A proline, the first of two in a row, sits in a methionine-rich loop of an RND transporter from Hydrogenophaga. That loop and the neighboring strands offer a nanobody a hydrophobic surface edged with charges.

The target, possibly one domain of the protein: MHQPSSRTLQRLAARLATTVLIGSATIAHSQTAPPAPASPAASPAASLPLVAAEVRKVDLRAGKITLKHGEIPNLEMPPMTMVFVVEDAALLDQLKPGDRVKFTADKRLGSYKVLTLQRDE

The starting nanobody: QVQLVESGGGLVQPGGSLRLSCAASGSDVIIKEMGWYRQAPGEQRESVASMNYRGSTDYADSVKGRFTISRDNAKNTVALQMNSLKPEDTAVYYCHAEVFILDGESSYWGQGTQVTVSS

In silico complex, binder last:
């Protein structure tokens, strides 16, 4: 449980007494927007890699699909055949064994889940 | 199911070396990660070294630079080369594997092999 080097991210340097100089308001002629701090664009990392697969079984009642899939990099999972949970049943509509699809997946709450899926026609 | 077979433990003097080996056997398994844990009497079991299927490794701080985990290219086998052994390395060493299975993943342990470092 306790892991290799625990790092302490408690670096809270959060107080920088802001010395407010009474700046009068303005030197209005300088329009340099300060490059404020980085705002590294923390785009939501929902763009998971799209993986090709062949449908091996669809279980609409259980909300599951068995896929023979290529490598799934975000799960460090090699090509294999595995059962995935599909919470949005619309994704399973009209799929049948033998269909080729592209999908994204992640591990959530202890199970491997399909997040998006589309047929290759 | 998976069986893990360990070998290579024993008695060695401080400063010596030992090489542990662990082979995973079982049909139709995909190894996610294999590695070694150890437990000394009265202590909690701790992770020592691990390697995932892509070859990425992780080591406990107390063994870095002295222990090396490696994989046999032809088999589901990992080895732990233990150099510059110290009395504090005395423990039972357990092989551990996580594998992918059809509907999820599962974890397996070996029976353990004793390593004793003593003059």
């Amino acid at each position: 449980m306790h892991q290799p080097s625990s790092r302490t991210l408690q670096r809270l340097a959060a107080r920088l007494a802001t010395t407010v100089l009474i700046g009068s308001a303005t030197i209005a002629h300088s329009q340099t927007a300060p490059p404020a701090p980085a705002s590294p664009a923390a785009s939501p990392a929902a763009s998971l890699p799209l993986v090709a697969a062949e449908v091996r079984k669809v279980d609409l009642r259980a909300g599951k699909i068995t896929l023979k899939h290529g490598e799934i990099p975000n799960l460090e999972m090699p090509p294999m055949t595995m059962v995935f949970v599909v919470e949005d049943a619309a994704l399973l509509d009209q799929l049948k064994p033998g269909d080729r699809v592209k999908f994204t997946a992640d591990k959530r709450l202890g199970s491997y889940k399909v997040l998006t899926l589309q047929r290759d026609e | 199911q998976v069986q893990l077979v360990e070998s290579g433990g024993g008695l060695v003097q401080p400063g010596g070396s030992l090489r542990l080996s662990c082979a995973a056997s079982g049909s139709d398994v995909i190894i996610k990660e294999m590695g070694w844990y150890r437990q000394a009497p009265g202590e909690q079991r701790e992770s020592v070294a691990s390697m995932n299927y892509r070859g990425s490794t992780d080591y406990a701080d107390s063994v870095k630079g002295r222990f090396t985990i490696s994989r046999d290219n032809a088999k589901n086998t990992v080895a732990l080369q233990m150099n510059s052994l110290k009395p504090e390395d005395t423990a039972v060493y357990y092989c551990h594997a996580e594998v992918f299975i059809l509907d999820g993943e599962s974890s397996y342990w070996g029976q353990g092999t004793q390593v004793t470092v003593s003059s």

All structures here are computer models, and every binding outcome is predicted from them, not measured. Numbering runs sequentially along each chain, with no antibody scheme. Each variant is made from and compared with the best design so far, the incumbent. Mutations are always in the binder, and the partners they touch belong to the target.

## Variant 1: arginine and phenylalanine

Problem: The binder's R54, in CDR2, forms a salt bridge with target E71, while F100, in CDR3, lies against M77, P78, M80 and M82. What do R54G and F100L do?

Solution: They are predicted to be strongly deleterious, and no reliable pose emerges. Glycine cannot make the bridge and leucine offers less surface, so either could be responsible.

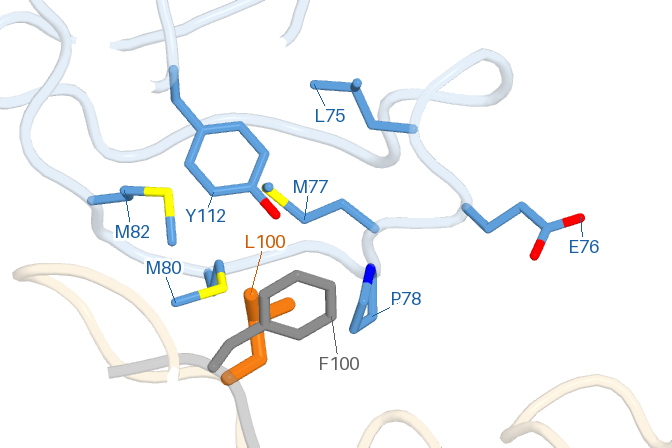
F100L, overlaid on the earlier pose near target M77, P78, M80 and M82, with the old side chain gray, the new orange and target residues blue. Only one of the repeated predictions is pictured each time, with dashes for its possible hydrogen bonds; a bond that most other predictions lack is treated as absent in the text.

## Variant 2: beside the strand

Problem: Binder L102, in CDR3, touches target T81, M82 and V83, and its backbone hydrogen-bonds to that of V83. G104 grazes M82 and Y112. How do L102Y and G104N fare with R54L, at the E71 bridge?

Solution: The trio is predicted to destabilize the complex severely, leaving its geometry uncertain. Lost charge and added bulk are both plausible causes.

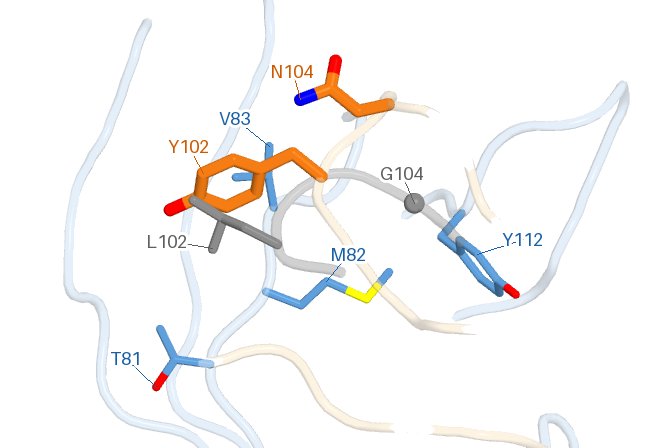
L102Y and G104N beside target T81, M82, V83 and Y112.

## Variant 3: one larger, two smaller

Problem: Binder Y53 hydrogen-bonds to target E71 and rests against E76, M77 and P78. E105 pairs with K107 and hydrogen-bonds to Y112. What follows from Y53W and E105G, plus L102A at the strand?

Solution: The predicted effect is strongly deleterious, with no trustworthy pose. Shortening two contacting CDR3 side chains may remove too much support.

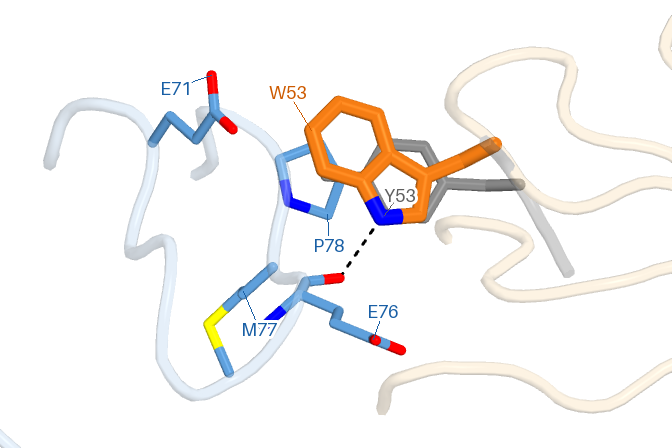
Y53W near target E71, E76, M77 and P78.

## Variant 4: within CDR2

Problem: Binder Y53 lies along the target loop, while S56 has no lasting partner. What about Y53W with S56R?

Solution: This pair is predicted to be beneficial and becomes the incumbent. W53 lies against target E71, E76, M77 and P78 and hydrogen-bonds to the E76 backbone, while R56 forms a salt bridge with E76. A broad ring and a positive charge seem suited to this proline-containing, acidic loop, though their contributions cannot be separated. Tryptophan alone probably does not explain variant 3.

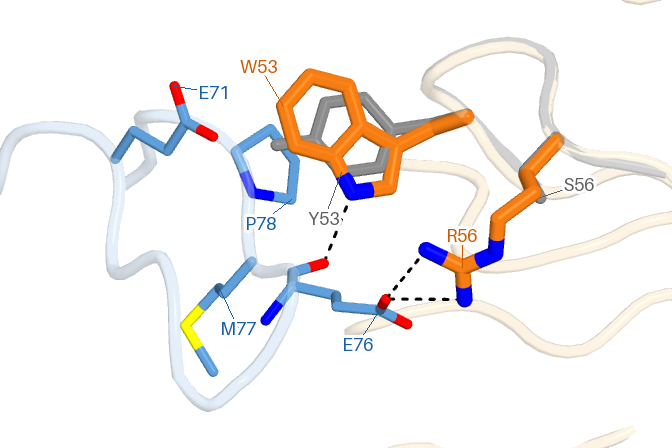
Y53W and S56R with target E71, E76, M77 and P78, the old binder overlaid on the new pose.

## Variant 5: relocating a ring

Problem: Binder W53 covers the loop, D103 pairs with target K64 and touches V83, and E105 engages K107 and Y112. What happens with W53N, D103L and E105W?

Solution: The complex is predicted to be greatly destabilized. In a different pose, N53 only brushes E76, L103 has no steady partner, and W105 meets M80 and Y112. The new ring apparently cannot offset the lost loop coverage and salt bridges.

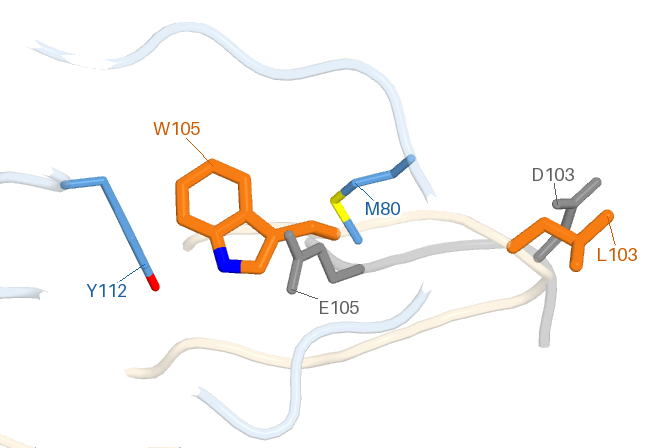
E105W and D103L with target M80 and Y112, the old binder overlaid on the new pose.

## Variant 6: along CDR3

Problem: Binder V99 has no steady contact, L102 lines target T81 to V83, and D103 bridges to K64. How do V99A, L102P and D103E compare?

Solution: They are predicted to be deleterious. The pose shifts, and A99 remains uninvolved. P102 keeps only the backbone bond to V83, while E103 touches V83 without bridging to K64. The lost side-chain contacts likely matter.

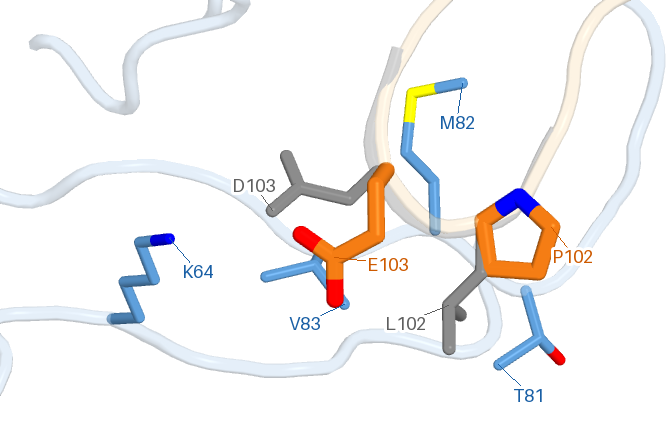
L102P and D103E near target K64 and T81 to V83, the old binder overlaid on the new pose.

## Variant 7: CDR1 and CDR3

Problem: Binder I30, in CDR1, touches target P78, I101 skims M80 and M82, and E105 binds K107 and Y112 in the model. What comes of I30V, I101F and E105S?

Solution: The set is predicted to stabilize the complex, and this incumbent carries all three forward with W53 and R56. V30 reaches P78 and M80, F101 stays peripheral, and S105 hydrogen-bonds to K107 and Y112 while nestling against the latter. Binder K32 and F100 gain contact with E76. W53 trades its packing against E76 for P79, and D103 loses its K64 bridge. A closer fit may outweigh the lost salt bridges, but no single mutation can be credited.

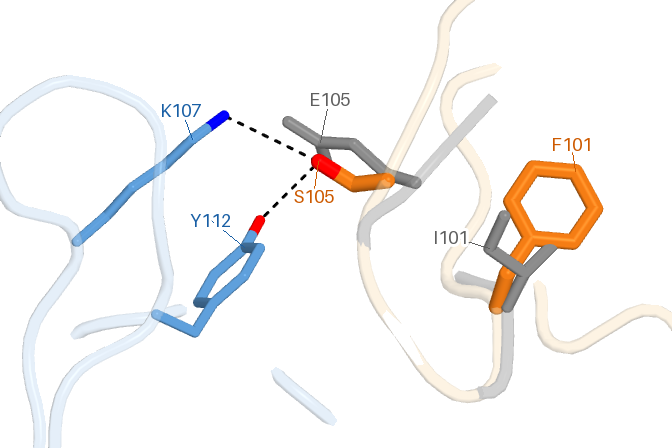
E105S and I101F with target K107 and Y112.

## Variant 8: polar groups

Problem: Binder K32 touches target E76, F100 spans the loop, M80, M82 and Y112, and L102 lines the strand. What is the effect of K32Q, F100Y and L102K?

Solution: A strongly deleterious effect is predicted, without a dependable pose. A hydroxyl and a charge may be costly to bury against this hydrophobic surface.

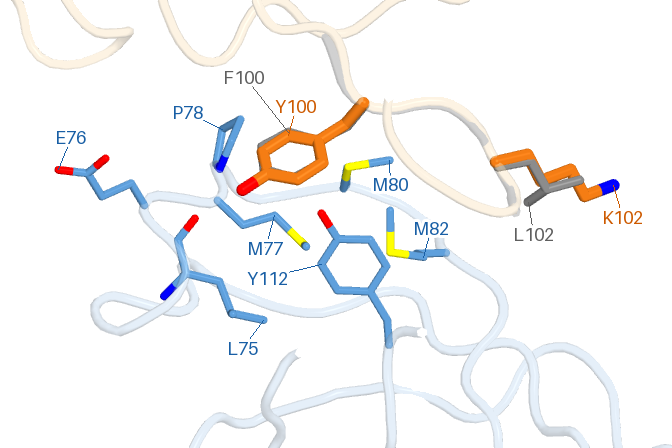
F100Y and L102K, overlaid on the earlier pose near target M77, P78, M80 and M82.

## Variant 9: two short side chains

Problem: Binder R54 pairs with target E71, and L102 covers T81 to V83. Where do R54A and L102S lead?

Solution: They are predicted to destabilize the complex. In a shifted pose, A54 has no stable partner and S102 retains just the V83 backbone bond. Both seem too short to replace the original contacts.

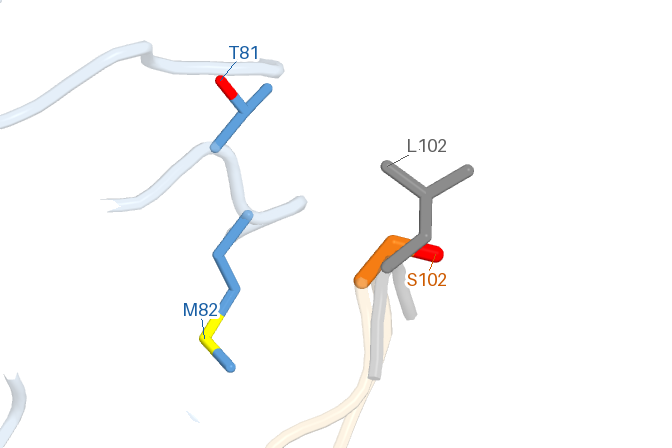
L102S near target T81 and M82, the old binder overlaid on the new pose.

## Variant 10: acid and methionine

Problem: Binder F100 and L102 both touch target M82, from the loop and strand sides. What do F100D and L102M change?

Solution: The prediction is strongly deleterious, and the binder finds no convincing placement. Aspartate among methionines and near acidic E76 is the likelier culprit, although it is not tested alone.

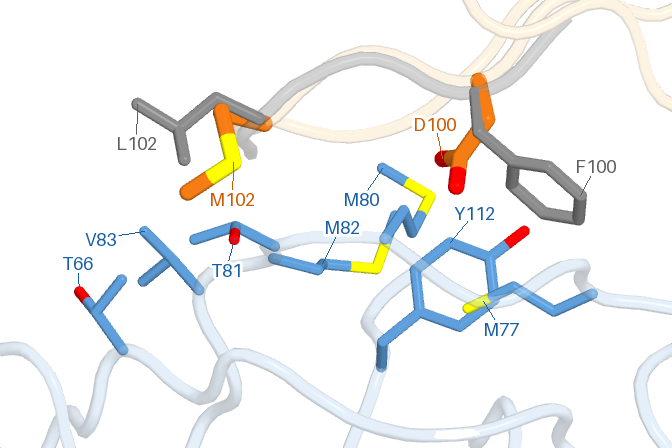
F100D and L102M, overlaid on the earlier pose near target M77 and M80 to V83.

## Variant 11: tryptophan and alanines

Problem: Binder F101 grazes target M80 and M82, L102 lines the strand, and S105 hydrogen-bonds to K107 and Y112. How do F101W, L102A and S105A fare?

Solution: The combination is predicted to be deleterious. The pose moves and W101 remains marginal. A102 keeps only its backbone bond, and A105 touches Y112 without hydrogen bonding. A new bridge from binder K32 to E76 apparently cannot compensate.

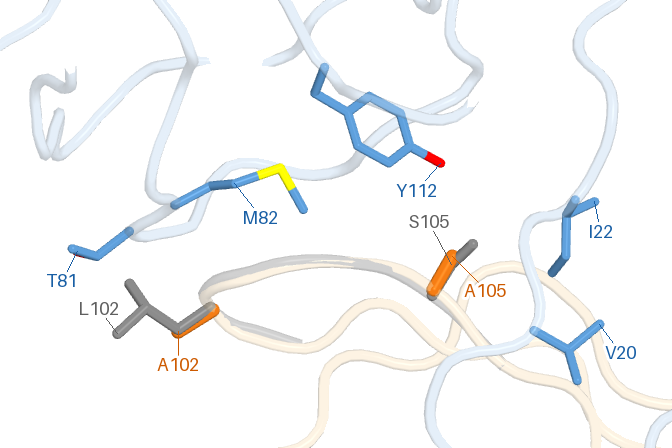
L102A and S105A near target T81, M82 and Y112, the old binder overlaid on the new pose.

## Variant 12: adjacent positions

Problem: Binder G104 brushes target M82 and Y112, and S105 engages K107 and Y112. What about G104R and S105N?

Solution: Severe destabilization is predicted. R104 gains no contact, and N105 keeps both hydrogen bonds but loses the packing against Y112. Unmutated L102 loses its side-chain contacts with T81, M82 and V83, suggesting that the larger residues distort CDR3.

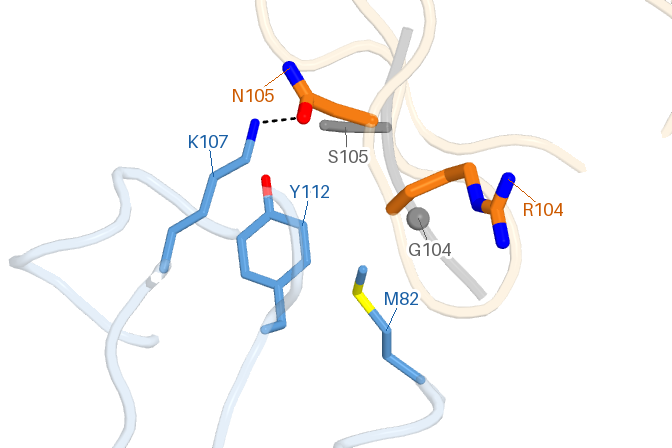
S105N and G104R beside target M82, K107 and Y112.

## Variant 13: branching

Problem: Binder L102 covers target T81 to V83, and S105 hydrogen-bonds to K107 and Y112. What do the similar residues of L102I and S105T do?

Solution: They are predicted to be deleterious. I102 keeps T81 and the backbone bond but no longer packs against M82 or V83, and T105 touches Y112 without either hydrogen bond. Binder W53 regains E76, while V30 loses M80 and K32 loses E76. Branching next to the backbone may fit poorly here.

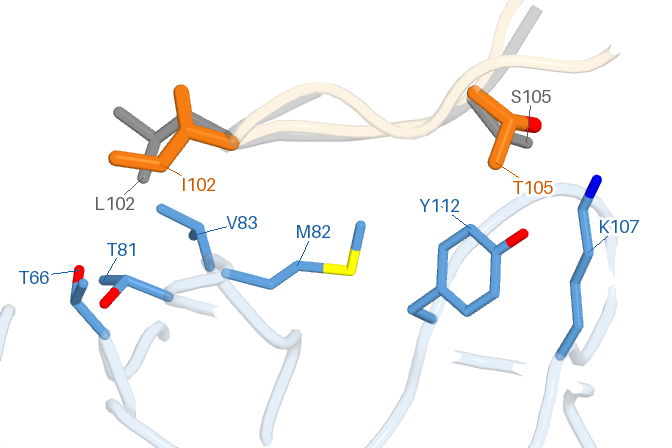
L102I and S105T near target T81, M82, V83, K107 and Y112.

## Variant 14: an acid near lysine

Problem: Binder I31 grazes target P78, G104 grazes M82 and Y112, and S105 hydrogen-bonds to K107 and Y112. What results from I31L, G104A and S105D?

Solution: The complex is predicted to be much less stable. As the pose shifts, L31 disengages, A104 stays marginal, and D105 bridges to K107 while keeping Y112. Binder D103 regains K64 and W53 returns from P79 to E76, but K32 and F100 lose E76. The contacts do not explain so large a drop, though replacing glycine may strain CDR3.

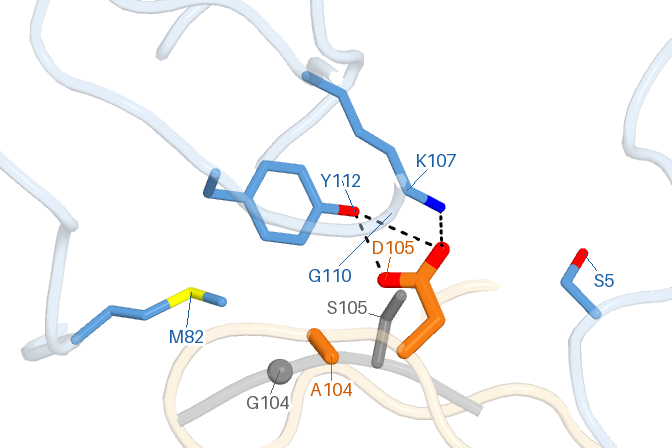
S105D and G104A near target M82, K107 and Y112.

## Variant 15: proline and two serines

Problem: Binder L102 lines the target strand, S105 engages K107 and Y112, and S107 has no steady contact. How do L102P, S105A and S107D compare?

Solution: This set is predicted to destabilize the complex. The pose shifts, P102 keeps only its backbone bond, A105 just brushes Y112, and D107 skims target H2 and Q3. Binder F100 also loses M82, so thinner strand coverage is a likely cause.

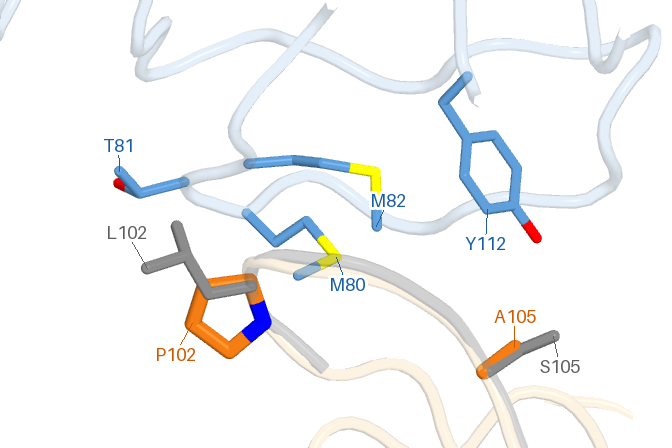
L102P and S105A near target M80, T81, M82 and Y112, the old binder overlaid on the new pose.

## Variant 16: three in a row

Problem: Binder F100 spans the target's hydrophobic patch, F101 skims M80 and M82, and L102 covers T81 to V83. What happens with F100Y, F101M and L102F?

Solution: They are predicted to be highly deleterious. Y100 hydrogen-bonds to the L75 backbone but loses E76 and M82, while M101 stays peripheral. F102 keeps V83 and reaches T66, leaving T81 and M82. Binder K32 loses E76, and S105 its bond to K107. Uncovering M82 may cost more than the new contacts return.

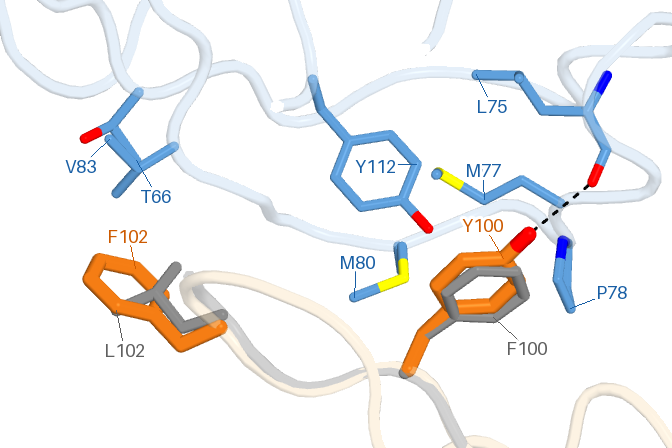
F100Y and L102F near target T66, L75, M80 and V83, the old binder overlaid on the new pose.

## Variant 17: around the proline

Problem: Binder V30, W53 and F100 all touch target P78. What follows from V30T, W53S and F100K?

Solution: Strong destabilization is predicted, and no credible pose remains. Three polar replacements probably strip the proline and nearby methionines of their hydrophobic partners.

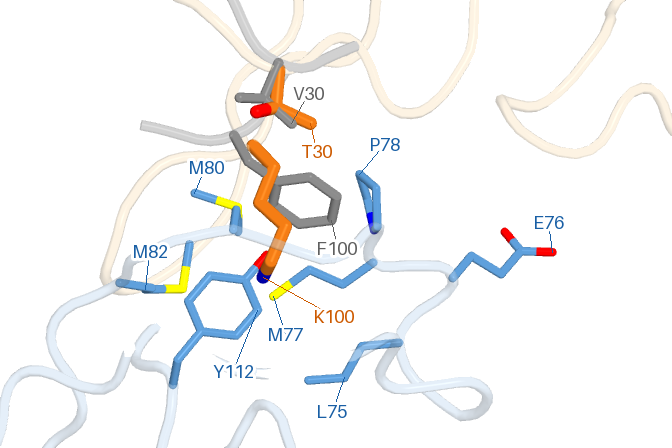
F100K and V30T, overlaid on the earlier pose near target M77, P78 and M80.

## What the target wants

Variant 7 is the overall best, carrying I30V, Y53W, S56R, I101F and E105S. It is predicted to bind far better than the start, with a confidently modeled interface.

Its sequence: QVQLVESGGGLVQPGGSLRLSCAASGSDVVIKEMGWYRQAPGEQRESVASMNWRGRTDYADSVKGRFTISRDNAKNTVALQMNSLKPEDTAVYYCHAEVFFLDGSSSYWGQGTQVTVSS

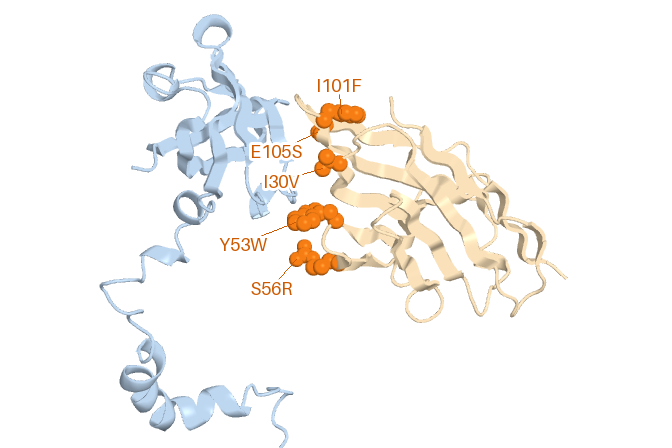
The final complex, with the target pale blue, the binder pale orange and side chains that differ from the start as orange spheres.

No mutation is tested alone, so the lessons are inferences. The predictions favor hydrophobic cover for target M77 to M82, supplied by binder V30, W53 and F100. They favor arginines at binder 54 and 56, facing target E71 and E76. Along the strand they favor leucine at 102, which combines a backbone bond to V83 with side-chain contact from T81 to V83. Beside it they favor glycine at 104 and a small serine at 105 that hydrogen-bonds to target K107 and Y112.

They disfavor polar or smaller replacements for binder W53 and F100, removing the charge at 54, and adding a side chain at 104. Every variant that replaces L102 is predicted to be worse, even with its backbone bond intact, and extra salt bridges at the edges do not appear to make up for a poorer hydrophobic fit.